# Reading an antibody interface with a ThiS family protein

A lysine projects from a helix of the target, a ThiS family protein from Bacillota, and puts a positive charge in a site otherwise rich in acidic side chains. The site also takes in a strand and several loops, with both polar and hydrophobic residues. The binder is an antibody Fv with a heavy domain, VH, and a light domain, VL.

Target sequence: MQITIKLSESLLSIYKTSGVEFEETFMIDTEGAVTIKEILNQAGISPMLTPMIIVNNKACSSLNEVIDEASTITLIGPLAGG

Starting design: VH: EVQLVQSGAEVKKPGASVKVSCKASGYTSKRYTIYWVRQAPGQGLEWIGEIHFATRQKNFNEKFKSRATLTVDTSTSTAYLELSSLRSEDTAVYYCARDIDPAYWGQGTLVTVSS VL: DIQMTQSPSSLSASVGDRVTITCKASQNIDLDLAWFQQKPGKAPKGLIRSASILESGVPSRFSGSGSGTDFTLTISSLQPEDFATYYCQQSYSYPKTFGQGTKVEIK

Predicted starting complex, target first:
Amino acid sequence: MQITIKLSESLLSIYKTSGVEFEETFMIDTEGAVTIKEILNQAGISPMLTPMIIVNNKACSSLNEVIDEASTITLIGPLAGG
Amino acid sequence: EVQLVQSGAEVKKPGASVKVSCKASGYTSKRYTIYWVRQAPGQGLEWIGEIHFATRQKNFNEKFKSRATLTVDTSTSTAYLELSSLRSEDTAVYYCARDIDPAYWGQGTLVTVSS
Amino acid sequence: DIQMTQSPSSLSASVGDRVTITCKASQNIDLDLAWFQQKPGKAPKGLIRSASILESGVPSRFSGSGSGTDFTLTISSLQPEDFATYYCQQSYSYPKTFGQGTKVEIK
């Protein structure tokens, strides 16, 4: 299954300052169900830098949330809105 | 079809260094972590450390941190483990693996350290 | 370091038996536990992630449960191909650590 990752402007900026460039939107492929924590690890994104995570337009309540179908995940950095 | 292919067996003397390669193929993304595990003959599994292929972030078992170097070469899709100051107790099969589903493991590299 | 203790160290069972292997962490590891199978002379193979998520291609007779410190791998109906050594691994904190292994022998 295919998972689309979207990074907020604040998150992109934080990583760029540390020397890591991310695309604003990219995809990862998984063969089976995965947790949000596993998705972040594969993407190379620290959970500590993503205080809000949106899964298909709904706020994620736990890093242990299981994703078992193609989904869009928006990662919002700590300075959303300034 | 993801594959991890490791370099061949090595025989080393105490005090030498060894560098094991792990070539990845069949990936559509560069976003994954390669981790290294070793298994001494007849023993269990011991985690050495890991490196994220895209971000180059590393984490080590403190036991190996002073002697282990983890690198990646994105142009060849190859990860490397270098272990220095080898001792006889470093004799083991060394595995590379990918950390997300399905977990793919290399075939293993036997490193023998003997005088 | 978090120590992972498996029980039993070895067991012998017949084809069709229900087999249970336990893994205990020295401190809370949430759901961050994986199970691996290793056959003689081969690299380990992933079975279960995040305590209970079955890896792709793994037969449904394998299941995992538990959270916190106490975890279980269950084989509901043991098959001849399940002869192997099984390892648990925590990924909650560094260094990631394995249990000592459980050898499963078929009678």

All structures and binding outcomes here are computational predictions, and none has been measured. Binder residues carry a VH or VL label, and all others belong to the target. Numbering runs sequentially along each chain and follows no antibody scheme. Each variant is compared with the parent sequence, the best design so far, and a change is carried forward only if it improves the prediction.

## 1. VH I100S

Q: Does VH I100S, in CDR-H3, improve recognition of the target?

A: No, predicted recognition is unaffected. VH Ile100 rests against Glu38 and Gln42 on the target helix, whereas the small, polar serine only grazes Gln42. Meanwhile VL Arg49 settles against Glu38, which may offset the lost contact.

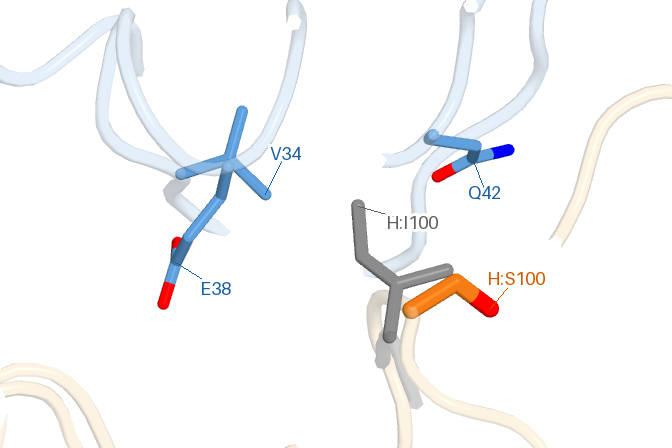
VH I100S, with the old side chain in gray, the new one in orange, and target Val34, Glu38 and Gln42 in blue. Each close-up shows one of several predicted models, with close polar atoms joined by dashes; some don't hold up in repeat predictions, and the text doesn't count them.

## 2. VH P102H

Q: Does VH P102H, further along CDR-H3, leave binding intact?

A: Yes, predicted binding is essentially untouched. The proline lies against Glu31, while histidine finds no lasting partner. Neighbouring VH Asp101 loses its hydrogen bond to the Gly32 backbone and sits near the like-charged Glu31. These shifts look unfavourable, so the contacts do not explain the tolerance.

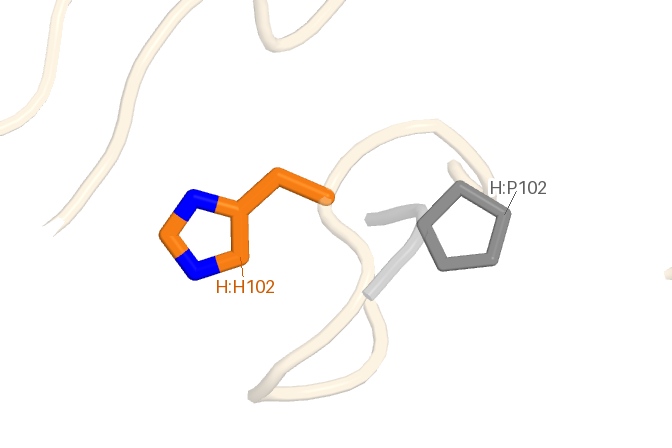
VH P102H, with the old binder laid onto the new pose and no target residue near enough to draw.

## 3. VH Y104N

Q: If the binder carried VH Y104N, at the end of CDR-H3, would binding get stronger?

A: No, it is expected to stay about the same. Tyrosine only brushes Glu31, and asparagine makes no consistent target contact, so the ring probably has little to lose here. Elsewhere, VH Thr55 gains contact with Phe22.

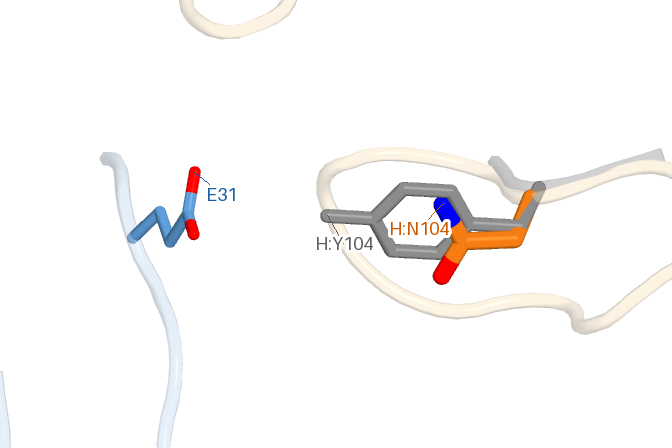
VH Y104N beside target Glu31.

## 4. VH I100L

Q: Could you say whether VH I100L is a favourable change?

A: It is predicted to be neutral. Leucine keeps the isoleucine's contacts with Glu38 and Gln42 and also reaches Val34. Since serine fares similarly, the amount of hydrophobic surface at this CDR-H3 position does not appear to be limiting.

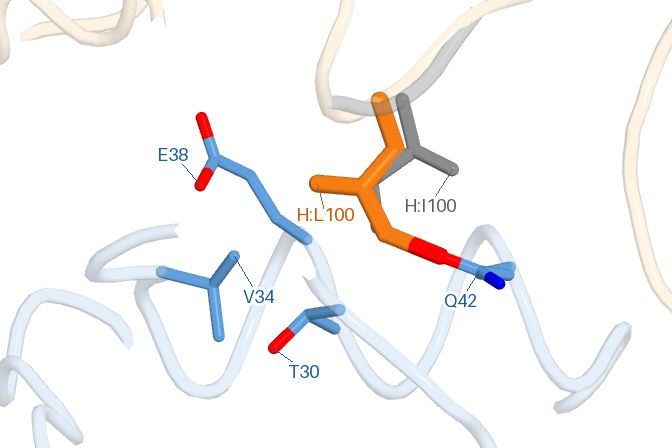
VH I100L among target Thr30, Val34, Glu38 and Gln42.

## 5. VL L31G

Q: Does VL L31G, in CDR-L1, confer better recognition?

A: No, modelled recognition worsens. Leucine leans on Asn64 in a target loop, and glycine gives up that contact. Next door, VL Asp30 loses its salt bridge to Lys37 and its hydrogen bond to Asn64. Added contact between VL Arg49 and Glu38 does not compensate. Glycine may leave the loop too flexible to hold its neighbour in place.

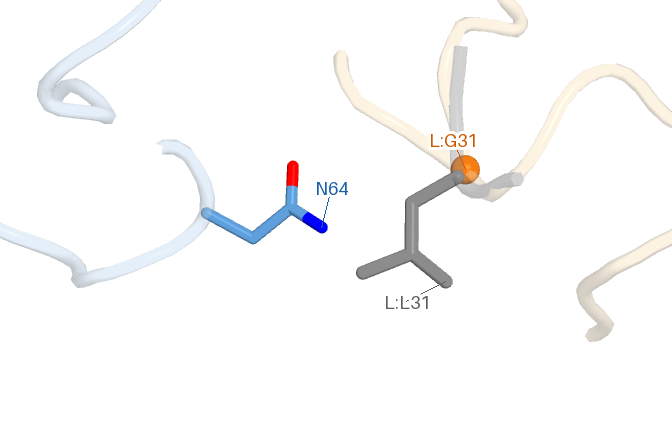
VL L31G beside target Asn64.

## 6. VH Y32N

Q: Is binding preserved with VH Y32N, in CDR-H1?

A: Yes, computed binding hardly moves. Tyrosine and asparagine both merely skim Gln42, suggesting that the ring contributes little. Nearby, VH Arg31 gains a salt bridge to Glu23 while VH Thr28 loses its hydrogen bond to Asp29, and these effects may cancel.

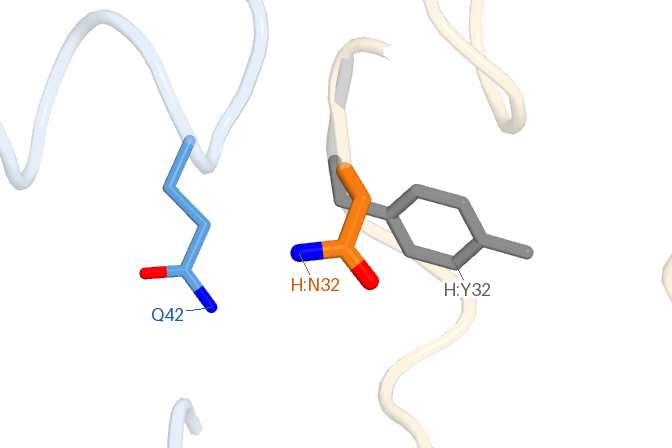
VH Y32N near target Gln42.

## 7. VL L31Y

Q: Would binding get stronger with VL L31Y?

A: No, it is predicted to stay much the same. Tyrosine takes over the leucine's contact with Asn64, and VL Asp30 keeps its partners, although VH Pro102 loses contact with Glu31. Unlike glycine, this ring seems able to preserve the local arrangement of CDR-L1.

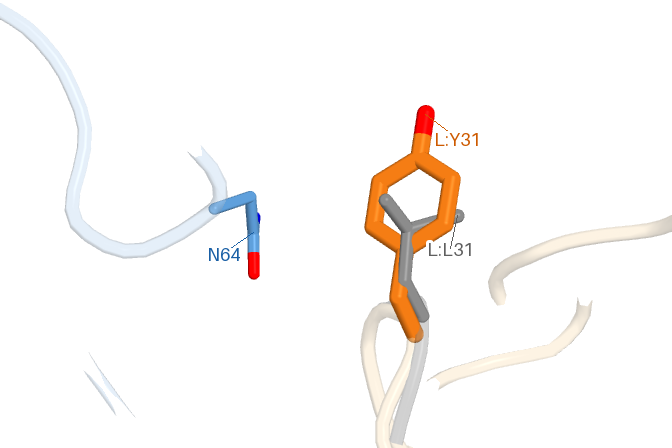
VL L31Y beside target Asn64.

## 8. VL R49S

Q: Is VL R49S, a framework change just before CDR-L2, favourable?

A: No, the prediction is unfavourable. Arginine forms a salt bridge with Glu38 and a hydrogen bond to the Ala33 backbone, engaging both helix and loop. Serine is short and uncharged, and scarcely reaches Glu38. VL Ile53 picks up contact with Val66, apparently too little to replace the polar links.

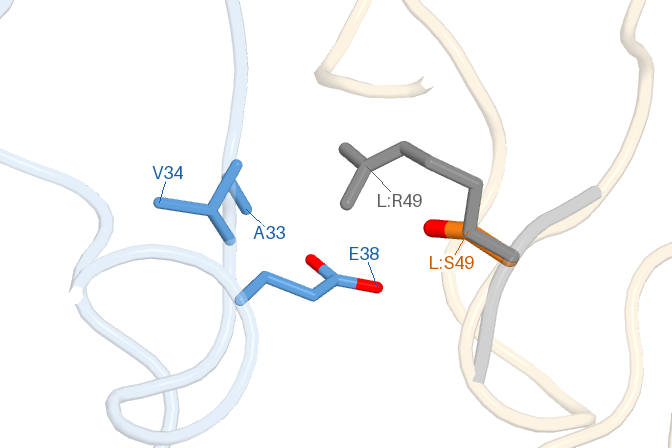
VL R49S with target Ala33, Val34 and Glu38.

## 9. VH D101T

Q: Does VH D101T, in CDR-H3, improve recognition?

A: Yes, predicted recognition improves, and this variant becomes the parent sequence. Aspartate hydrogen-bonds to the backbone of Glu31 and Gly32. Threonine trades those bonds for close contact with Val34, while VL Arg49 nestles against Glu38.

Why might giving up hydrogen bonds help? With Glu31 and Glu38 nearby, a negative charge is probably costly to bury. Threonine removes that charge and offers a methyl group suited to valine.

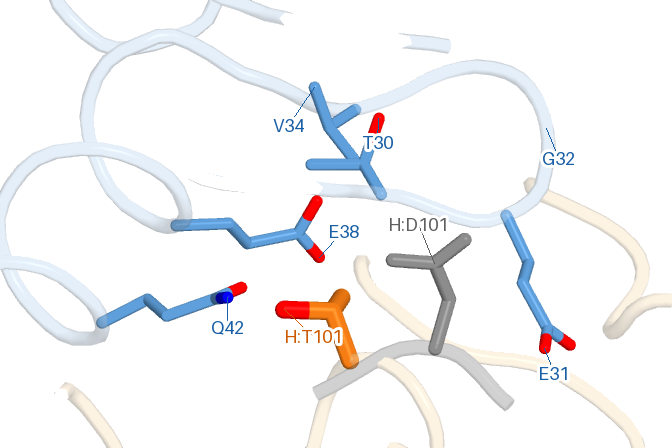
VH D101T among target Thr30, Glu31, Gly32, Val34, Glu38 and Gln42.

## 10. VH Y27F

Q: Does VH Y27F, in CDR-H1, leave binding intact?

A: Yes, modelled binding is essentially unchanged. In the parent sequence, VH Tyr27 hydrogen-bonds to Gln42. Phenylalanine lacks the hydroxyl and has no persistent target contact. The bond seems dispensable, perhaps because water can satisfy the glutamine just as well.

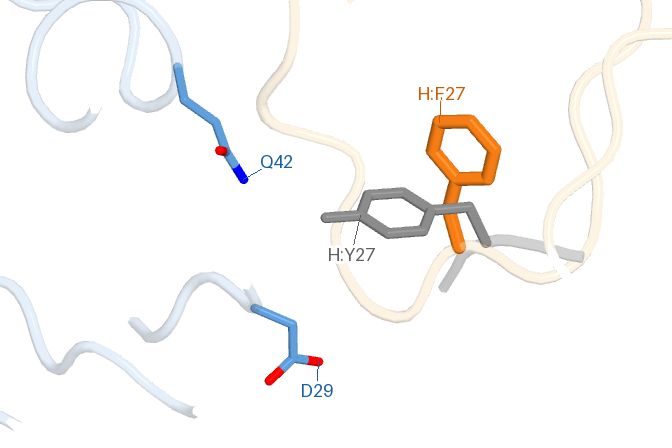
VH Y27F near target Asp29 and Gln42.

## 11. VL D30N

Q: If CDR-L1 carried VL D30N, would binding strengthen?

A: No, it is expected to weaken instead. Aspartate pairs with the charge of Lys37 and hydrogen-bonds to Asn64. Asparagine, similar in shape but neutral, retains only a glancing contact with Asn64.

Lys37 gains a hydrogen bond to the backbone of VL Ser91, but VH Arg31 loses contact with Phe22, as does VH Thr101 with Val34. Losing the salt bridge and the Asn64 bond together plausibly contributes to the decline.

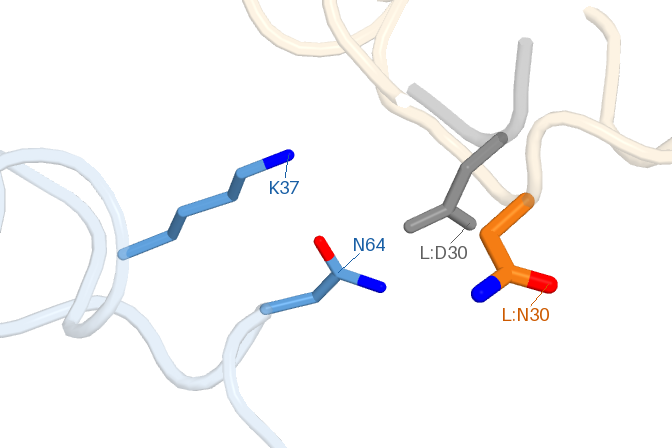
VL D30N with target Lys37 and Asn64.

## 12. VH P102H

Q: With threonine now next door, is VH P102H favourable?

A: The prediction is neutral, neither favourable nor harmful. This time histidine keeps the proline's contact with Glu31 and adds a hydrogen bond to it. The same change thus makes different contacts in a different parent sequence, though the new bond may only repay the cost of losing proline's rigidity.

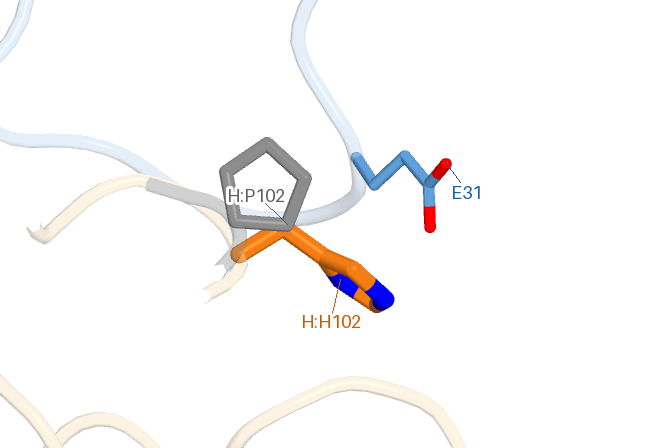
VH P102H beside target Glu31.

## 13. VL D30T

Q: Does VL D30T confer improved recognition?

A: No, computed recognition is unaffected. Threonine loses the Lys37 salt bridge but keeps a hydrogen bond to Asn64. Across the interface, VH Thr33 gains a hydrogen bond to Asn41, and VH His52 bonds to that residue's backbone. VH Arg31 exchanges Phe22 and Ile28 for Gln42, and VH Thr101 leaves Val34.

Compare asparagine, which also removes the charge. The retained Asn64 bond, the new VH contacts, or both may explain why threonine is tolerated.

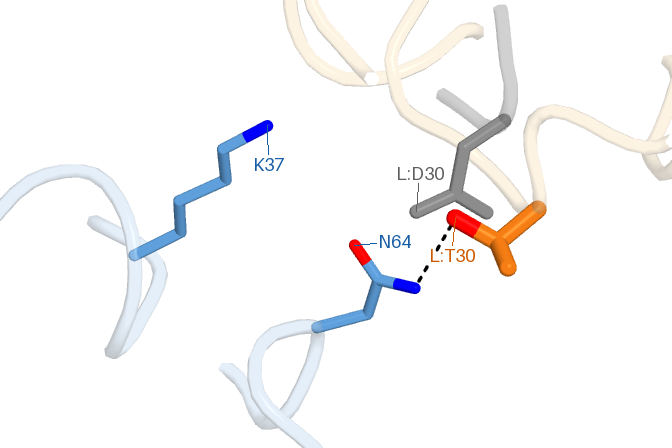
VL D30T with target Lys37 and Asn64.

## 14. VL L31W

Q: Does binding remain intact with VL L31W?

A: No, the change impairs predicted binding. Tryptophan still lies against Asn64, yet VL Asp30 loses its links to Lys37 and Asn64. Glycine brings the same loss, while tyrosine does not. This position therefore seems to matter through its neighbour, which either too little or too much bulk may displace.

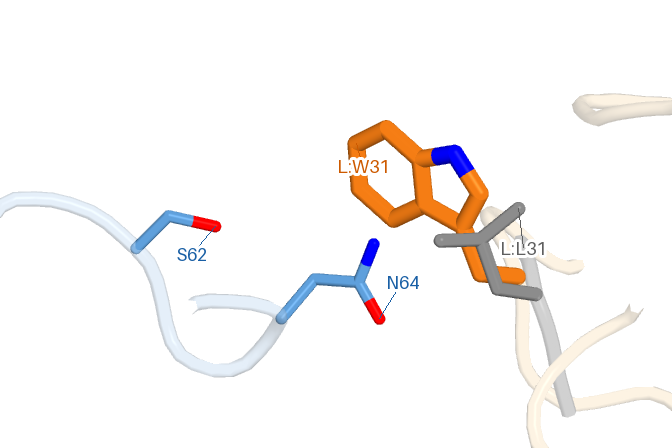
VL L31W near target Ser62 and Asn64.

## 15. VL R49L

Q: Would the framework change VL R49L make binding stronger?

A: No, modelled binding weakens. Leucine gives up the salt bridge and close contact with Glu38, and the backbone hydrogen bond to Ala33 dwindles to a faint touch. Elsewhere, VL Ile53 meets Val66, VL Ser56 meets Glu31, and VH Arg31 loses Ile28. Neither a small polar residue nor a hydrophobic one replaces arginine, which suggests that its charge and reach matter.

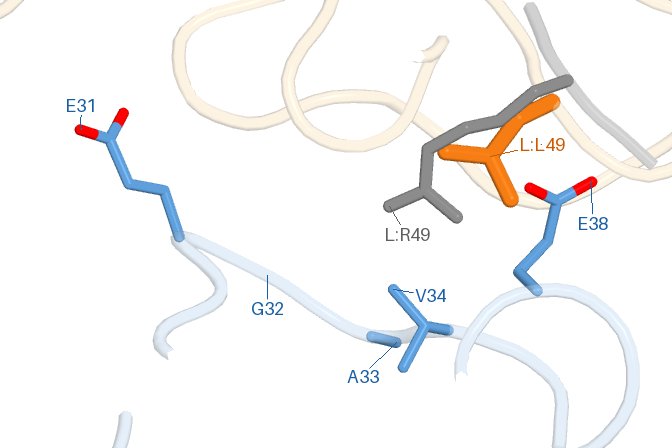
VL R49L with target Glu31, Gly32, Ala33, Val34 and Glu38.

## 16. VH T101F

Q: Would you call VH T101F, in CDR-H3, a favourable change?

A: It is neutral in the prediction, so threonine stays. Phenylalanine keeps the Val34 contact, extends to Glu38, and forms a hydrogen bond between its own backbone and that of Glu31. Both residues are uncharged and touch Val34, which may be most of what this position needs.

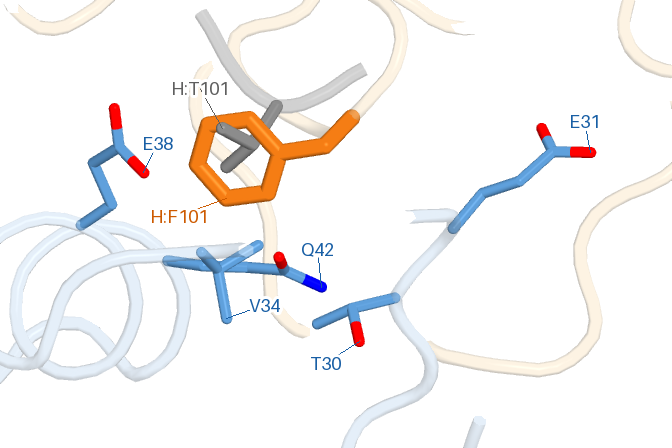
VH T101F among target Thr30, Glu31, Val34, Glu38 and Gln42.

## 17. VH R31Y

Q: Does VH R31Y, in CDR-H1, improve recognition?

A: Yes, predicted recognition improves, and the change joins VH D101T in the parent sequence. Arginine lies along Phe22, Phe26 and Ile28, a hydrophobic setting for a charged residue. Tyrosine fits against Phe22, Phe26 and Ala43 and hydrogen-bonds to the side chain and backbone of Glu23. VH His52 also gains contact with Ala43 and a hydrogen bond to its backbone.

Tyrosine probably suits this spot because it offers a ring to the phenylalanines and a hydroxyl to the polar rim, though this variant cannot separate those contributions.

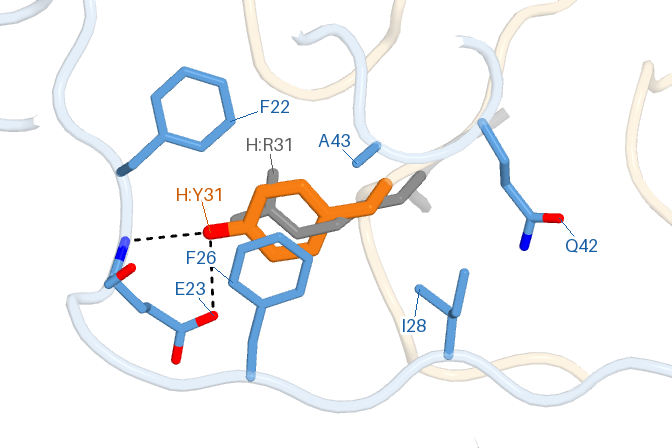
VH R31Y among target Phe22, Glu23, Phe26, Ile28, Gln42 and Ala43.

## 18. VH T55E

Q: Does VH T55E, in CDR-H2, leave binding intact?

A: No, computed binding is impaired, and threonine is kept. Threonine sits against Val20 and Phe22, whereas glutamate makes no sustained contact with the target. A carboxylate probably prefers water to this nonpolar patch, leaving the lost contacts unreplaced.

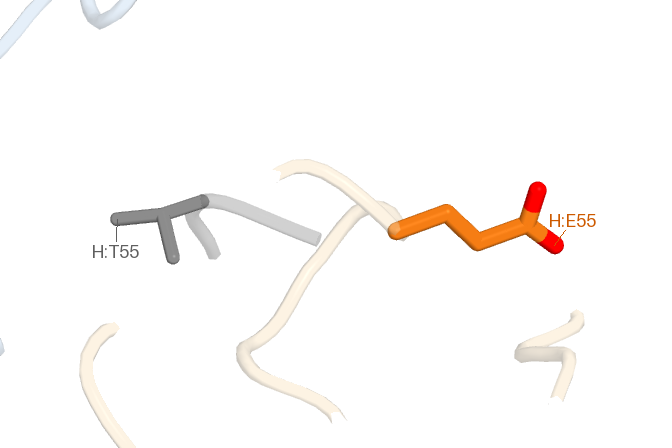
VH T55E, with the old binder laid onto the new pose and no target residue near enough to draw.

## The resulting design

The best design carries VH D101T and VH R31Y. Its predicted binding is far better than that of the starting design, and its interface is modelled with confidence.

Final design: VH: EVQLVQSGAEVKKPGASVKVSCKASGYTSKYYTIYWVRQAPGQGLEWIGEIHFATRQKNFNEKFKSRATLTVDTSTSTAYLELSSLRSEDTAVYYCARDITPAYWGQGTLVTVSS VL: DIQMTQSPSSLSASVGDRVTITCKASQNIDLDLAWFQQKPGKAPKGLIRSASILESGVPSRFSGSGSGTDFTLTISSLQPEDFATYYCQQSYSYPKTFGQGTKVEIK

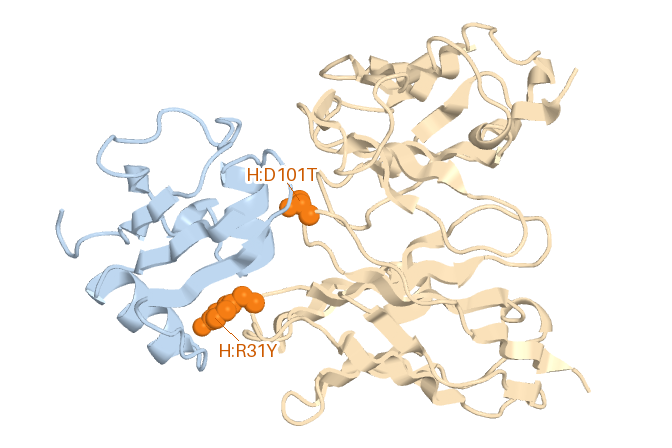
The whole final complex, with the target in pale blue, the binder in pale orange, and the side chains changed by VH D101T and VH R31Y as orange spheres.

## What this target wants from a binder

On VH, the predictions favour uncharged side chains against the target's hydrophobic patches. VH Tyr31 meets Phe22 and Phe26 while bonding to Glu23, and VH Thr55 covers Val20 and Phe22. VH position 101 suits an uncharged residue that reaches Val34, with threonine and phenylalanine doing about equally well. VH His52 bonds to the backbone from Gln42 to Gly44, although no variant tests it.

On VL, they favour a polar network. VL Arg49 supplies a long, positive side chain for Glu38 and the Ala33 backbone. VL position 30 does best with a residue that keeps the Asn64 hydrogen bond, either aspartate or threonine, and VL position 31 with leucine or tyrosine. VL Asp32 pairs with Lys37 and VL Ser50 bonds to Glu38, both untested.

The predictions argue against acidic residues at VH positions 55 and 101, serine or leucine at VL position 49, asparagine at VL position 30, and glycine or tryptophan at VL position 31. VH positions 27, 32, 100, 102 and 104 tolerate the changes tried without gaining from them, even where a new contact appears.